Designing an antibody Fv against a PqqD family protein

The target is a PqqD family protein from Mesorhizobium: MVEIASEMVLRLADDASVQHVGDGAVVLLARSGQLYTCNGTTEAFLDKVDGARSLDQIVDLLSDEFEVDKHMLDQDMAALAAELVTEGILADPGA

We start from this Fv, with VH and VL each numbered sequentially: VH: QVQLVQSGAEVKKPGASVKVSCKAFGYGVDVSDLHWVRQAPGQGLEWVGWIDLVKGKTNYAQKFQGRVTMTRDTSISTAYMELSRLRSDDTAVYYCARLGFIYLGLDIWGQGTMVTVSS VL: DIQMTQSPSSVSASVGDRVTIACRASESIFNLLNWYQQRPGKAPQLLIYAATYLESGVPSRFSGSGSGTDFTLTINSLQPEDFATYYCQQGLTSPLTFGGGTKLEIK

Folding the sequences together gives this model.
């Protein structure tokens, strides 16, 4: 189980590419050929991942953008980040 | 643990409306896409539509355009589906289901709400 | 709309048998196909996502294969709890569409 602390800086995996399509996004992992379609929330999250922002900083930006209670967003975004690392879309922060 | 809990069974007459609720417990639901799928007795699964719980954007199957409204109240982690001008062939179990963040599977389902439309 | 055709509509089989269920999309959906199991009186449960990946807690006797338009669910060594209805579903575009279902019955 991958756990993502709020202070961890997040970055895309080297072989991940994100393309915005219609109202969502598509992620391709080049080495495996695995394709994902993402909902709008995941797209907005990935738009904030730049290799410099921590999870907490990304959540702050999303909280402002969505006008949603930050507390409720914290749990969802931590879970999302963990899933993205597990799938290899985000680089493992422990590496 | 993530759970979706739906409101109880409804018996309605033709021409009436029904509003089914779907309350989320646990993390990972308040900002997810929520889908509604129905199943008539002895029949397969039929997609009704979805709502983006963050932006409130909706997309309805053409068959239900003009008769269905999907809404949400994020303060109580609850989504709603209202179906109007009911007819007997709307008799079905109505499910809410969560679409996972990064895969297209409906990975968490509510228990279903039986809606019976009879005169 | 993308139409999903499932075959067969029903299968009669015995515990221990191997069963294969087919699903075909009317146009390419890449690997964006899901399989659901629905036991009588229960909500559907996600079984396989992205054509081949088992959802957490799903026994390894289940496997999925295929890409593009032709997909297969295989159940090896059927168990009593596997007698249910199975649905495929495309996840590429709205409206999301399901196959007609395959009812797996005990022989």

However plausible they look, all the structures and binding effects here are predictions, not measurements.

1. Our first candidate is VH V31S, in CDR-H1. VH Val31 rests against the target's Thr41, Asp76 and Met77, and its backbone hydrogen-bonds to Thr41. Predicted binding is about the same, so we keep valine. Serine retains the backbone bond and trades the packing for a hydrogen bond to Asp76, perhaps an even exchange.

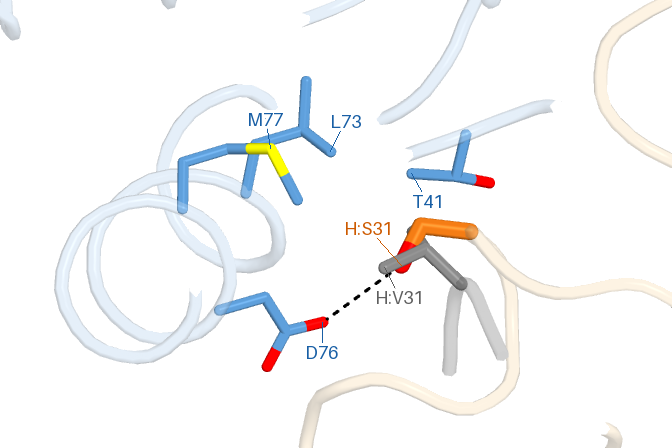
VH V31S beside target Thr41, Leu73, Asp76 and Met77, with the old side chain gray, the new one orange and target residues blue. Here and below, any dashes link polar atoms that lie close in one sampled model; the text follows the consensus of the predictions, so the two can differ.

2. Next comes VH V31H + VL N31F, replacing that same valine and an asparagine that grazes target Gln34 and Leu35. The calculation disfavors the pair, and we drop it. No reliable pose emerges, so contacts cannot explain the loss or assign it to either edit.

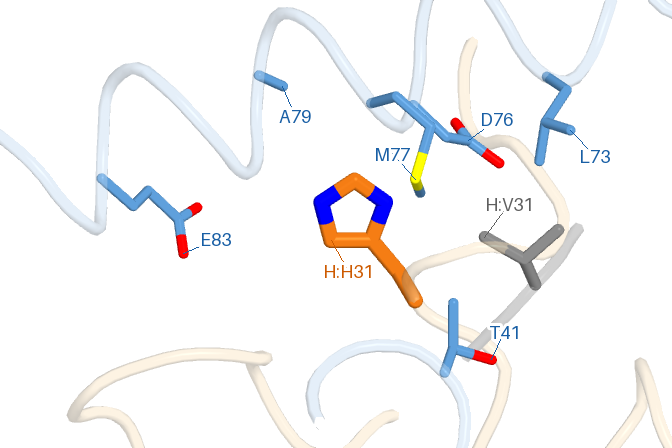
VH V31H, laid onto the earlier design's pose, near target Thr41, Leu73, Asp76 and Met77.

3. In CDR-H3, we try VH F101P. The phenylalanine leans on target Leu80 and hydrogen-bonds through its backbone to Thr42. The modelled interaction hardly changes, and phenylalanine stays. Proline keeps both contacts and adds a backbone-to-backbone hydrogen bond with target Asn39, suggesting that the aromatic ring is dispensable.

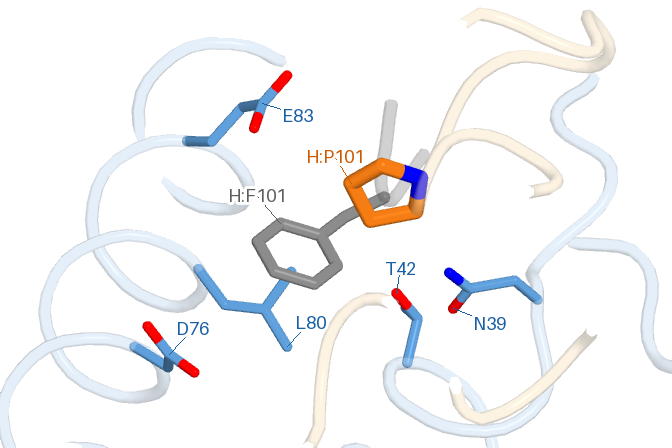
VH F101P with target Asn39, Thr42 and Leu80.

4. VH V29Y changes a valine that has no consistent contact with the target. The calculation shows no real preference, so the starting design stands. Tyrosine only brushes target Met72 and Asp76, while VH Val31 loses its packing against Asp76. The extra bulk seems to find little to hold.

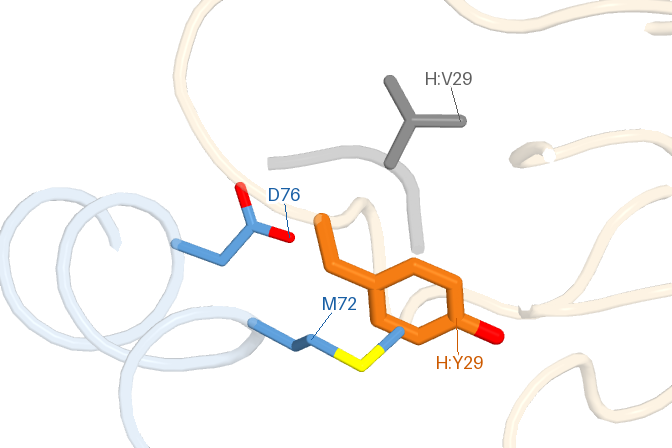
VH V29Y near target Met72 and Asp76, with the old binder laid onto the new pose.

5. With VH V31L, we return to the valine touching target Thr41, Asp76 and Met77. Predicted binding is stronger, making this the best design so far. Leucine lies against target Leu73 and Asp76, without the backbone bond to Thr41. Elsewhere, VH Ile102 gains contact with target Cys38, and VH Asp33 loses its packing on target Asn39. The longer nonpolar side chain probably fits this helical surface better.

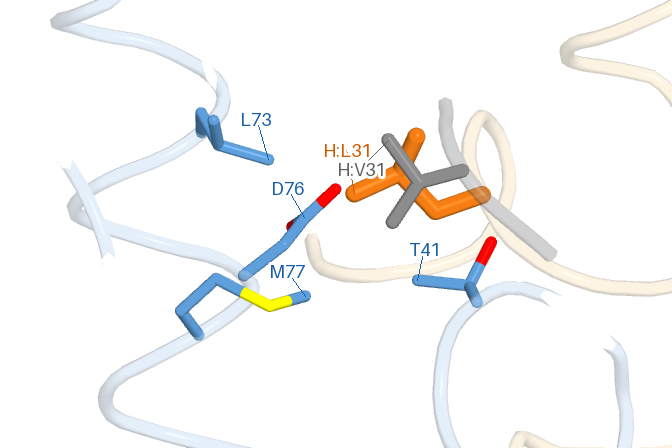
VH V31L among target Thr41, Leu73, Asp76 and Met77.

6. On that background we try VH Y27F + L31F. VH Tyr27 contacts target Gln75 and Asp76, and VH Leu31 contacts Leu73 and Asp76. The modelled interaction gets weaker, and neither edit is kept. VH Phe31 reaches target Phe66, Val68 and Leu73 and restores the backbone bond to Thr41, but VH Phe27 only skims Asp76. The cost could lie in the lost tyrosine contacts or in accommodating a ring at 31.

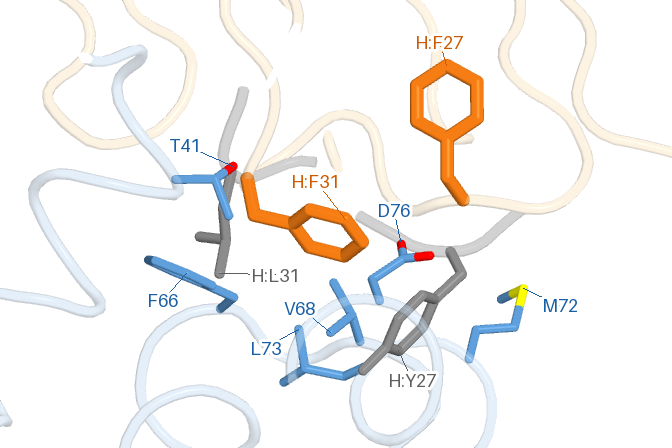
VH Y27F + L31F near target Thr41, Phe66, Val68, Leu73 and Asp76, with the old binder laid onto the new pose.

7. Now consider VH V54N + VL L32F + VL Y53R. VH Val54 grazes target Thr41, VL Leu32 sits against Leu35 and Thr37, and VL Tyr53 contacts and hydrogen-bonds to Gln34. Together the edits are predicted to improve binding, and all three carry forward. VL Phe32 covers target Leu35, Tyr36 and Thr37, while VH Asn54 lightly touches Phe66 and Glu67. VL Arg53 forms a salt bridge with target Glu87, which also gains a hydrogen bond from VL Tyr49. Broader strand coverage and charge pairing plausibly outweigh losses elsewhere, including VL Gly91's bond to target Thr37, though no edit can be credited alone.

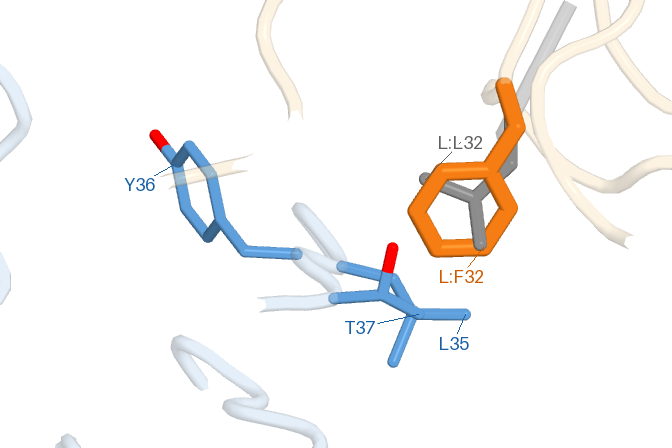
VL L32F beside target Leu35, Tyr36 and Thr37.

8. The next candidate is VH V29F + F101M. VH Val29 still has no steady partner, while VH Phe101 now touches target Thr41, Asp76 and Leu80, with backbone bonds to Asn39 and Thr42. The calculation favors this pair, which becomes the best design so far. Methionine preserves those bonds and nestles among target Asn39, Thr41, Met77 and Leu80, and VH Leu31 regains Leu73 and Asp76. A flexible chain may fit here better than a ring. VH Phe29 finds no steady target contact, but could help indirectly.

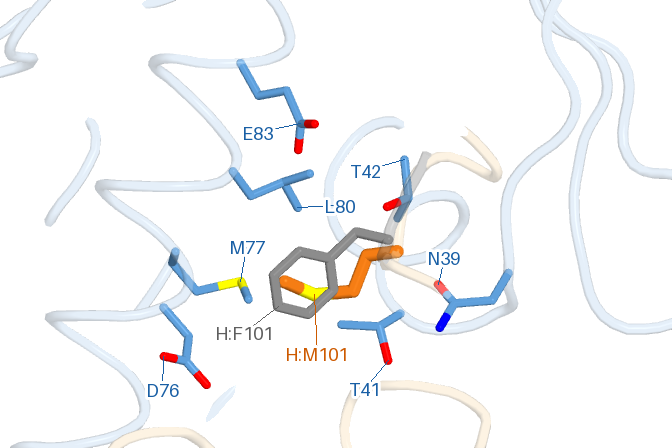
VH F101M with target Asn39, Thr41, Thr42, Met77 and Leu80.

9. VH G26M + L104Y replaces a glycine that brushes target Met72 and a leucine lying against Tyr36, Glu83 and Glu87. Predicted binding is much weaker, and we discard both edits. VH Met26 has no stable contact, and VH Tyr104 meets target Thr37 instead of leucine's partners. VH Met101 and Ile102 also lose packing, which new polar contacts to target Glu67 do not make up for. Tyrosine may fit the leucine's site poorly, although losing glycine could matter too.

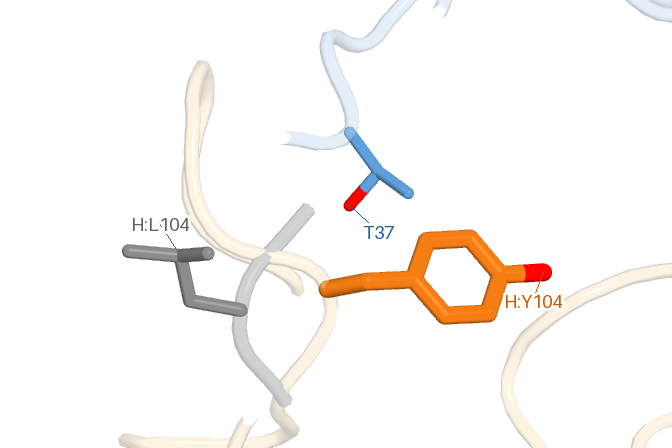
VH L104Y beside target Thr37, with the old binder laid onto the new pose.

10. VH D33T alters an aspartate in only glancing contact with target Asn39. This candidate is inferior by the score, so aspartate stays. Threonine touches Asn39 just as lightly, while VH Leu104 loses contact with target Glu83. The local contacts do not explain the result, and the effect may be indirect.

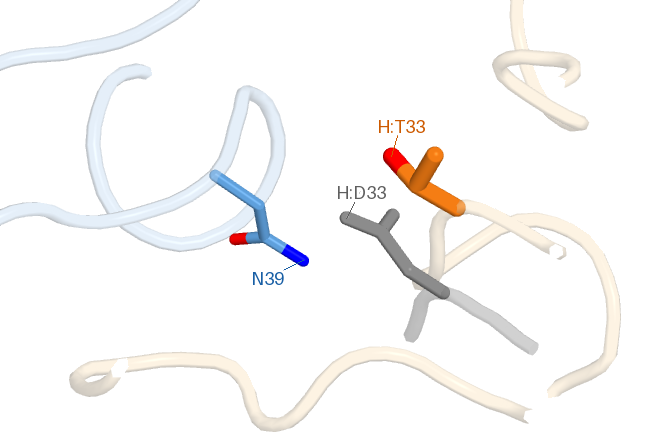
VH D33T next to target Asn39.

11. With VH G26I, we change only the glycine that skims target Met72. The edit is predicted to impair binding and is set aside. Isoleucine makes no lasting contact. Glycine allows backbone shapes that other residues resist, so the loop may need that freedom, an idea also consistent with candidate 9.

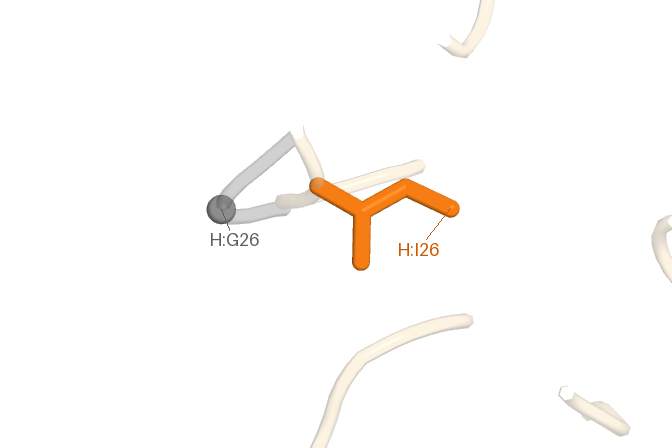
VH G26I, with the old binder laid onto the new pose and no target residue close enough to draw.

12. Next is VH G28A + M101P + Y103G. The backbone of VH Gly28 bonds to target Asp76, and VH Met101 contacts Asn39, Thr41, Met77 and Leu80. VH Tyr103 lies along target Thr37, Cys38 and Asn39, pairing backbones with Thr37. The modelled interaction gets far weaker, and nothing is kept. The backbone bonds survive, and alanine adds contact with target Met72 and Asp76. However, proline packs only against Leu80, and glycine loses all the tyrosine's packing. Those missing side-chain contacts are a likely cause, though the edits cannot be separated.

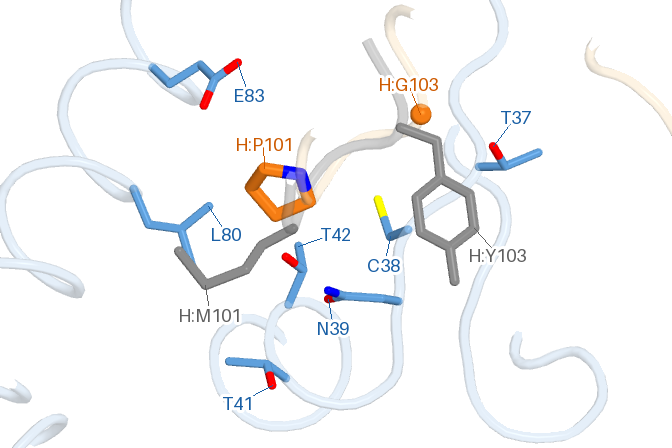
VH M101P + Y103G with target Thr37, Cys38, Asn39, Thr41 and Leu80.

13. VH G28Y + Y103V revisits the glycine bonded to target Asp76 and the tyrosine along Thr37 to Asn39. The calculation strongly disfavors it, so we keep neither edit. VH Tyr28 holds its backbone bond and reaches target Val68, Met72 and Leu73. VH Val103, however, merely grazes Thr37 and Glu83, and the backbone pairing disappears. Losing that grip on the strand may outweigh the added contacts.

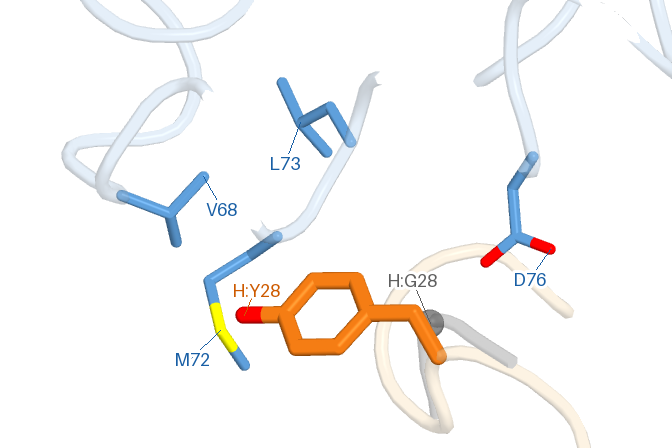
VH G28Y among target Val68, Met72, Leu73 and Asp76.

14. VH S32Y enlarges a serine that lightly touches target Asn39. Predicted binding is essentially unchanged, and serine remains. Tyrosine only brushes target Asn39 and Asp76, while VH Leu104 loses packing on Glu83 and Glu87, and VL Tyr49 on Glu87. There appears to be room for a ring, but no net benefit.

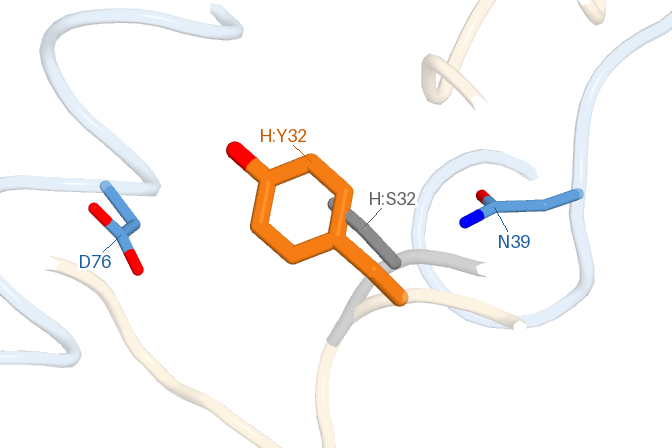
VH S32Y near target Asn39 and Asp76.

15. In VH G28D + Y103N, we again replace the glycine bonded to target Asp76 and the tyrosine covering Thr37 to Asn39. By the score this is far inferior, and it is dropped. VH Asp28 retains the backbone bond but presses a negative charge against target Asp76. VH Asn103 loses the strand contacts and scarcely reaches target Glu83. Repulsion and lost packing could both contribute.

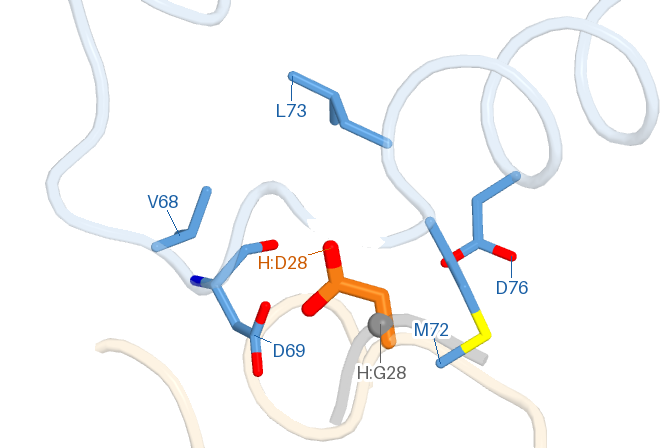
VH G28D with target Asp69, Met72, Leu73 and Asp76.

16. VH Y27N + D33S changes a tyrosine that now only skims target Met72 and Asp76, and the aspartate beside target Asn39. The pair is predicted to impair binding greatly and is not kept. VH Asn27 grazes target Gln75 and Asp76, and VH Ser33 grazes Asn39, which explains little. VH Met101 loses contact with target Thr41 and Met77, hinting that one or both original residues help position the loops.

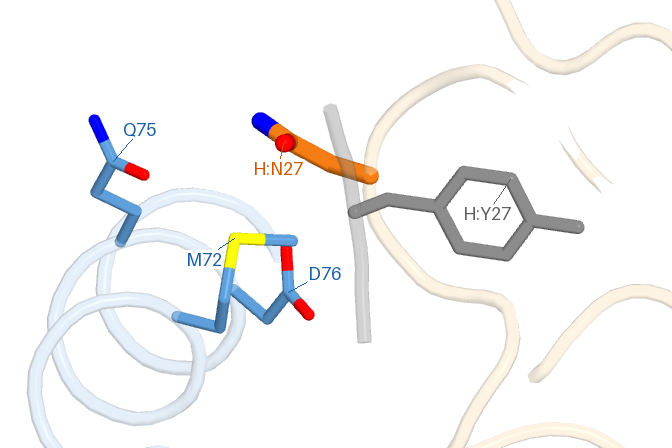
VH Y27N near target Met72, Gln75 and Asp76.

The best design overall is candidate 8, carrying VH V29F + V31L + V54N + F101M and VL L32F + Y53R: VH: QVQLVQSGAEVKKPGASVKVSCKAFGYGFDLSDLHWVRQAPGQGLEWVGWIDLNKGKTNYAQKFQGRVTMTRDTSISTAYMELSRLRSDDTAVYYCARLGMIYLGLDIWGQGTMVTVSS VL: DIQMTQSPSSVSASVGDRVTIACRASESIFNFLNWYQQRPGKAPQLLIYAATRLESGVPSRFSGSGSGTDFTLTINSLQPEDFATYYCQQGLTSPLTFGGGTKLEIK

Its predicted binding is much stronger than that of the starting design, with moderate confidence in the modelled interface.

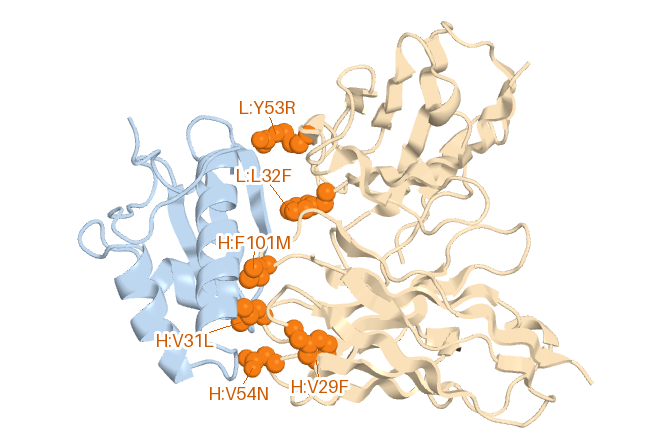
The whole final complex, with the target pale blue, the binder pale orange and side chains that differ from the start as orange spheres.

So what does this target want? The predictions favor a CDR-H3 that combines backbone hydrogen bonds to target Thr37, Asn39 and Thr42 with substantial, mostly nonpolar side chains. That means flexible VH Met101 against target Met77 and Leu80, branched VH Ile102 and Leu104 between Tyr36 and the helix bearing Glu83, and aromatic VH Tyr103 along Thr37 to Asn39. They also favor a medium-sized aliphatic residue, leucine, at VH 31, reaching target Phe66, Val68 and Leu73. In VL, the preferred combination has an aromatic ring at 32 over target Leu35 to Thr37 and a positive charge at 53, joining VL Tyr49 at target Glu87. The edits giving VL Phe32, VL Arg53 and VH Met101 are supported only in combination with others.

The calculations argue against a bulky replacement for VH Gly26 and against replacing VH Asp33, although both hardly touch the target. More tentatively, since the edits come in groups, they discourage losing VH Tyr27, putting tyrosine at VH 104, or placing a negative charge beside target Asp76. Above all, they favor keeping VH Gly28 and Tyr103: every candidate that changes the two together has far weaker predicted binding.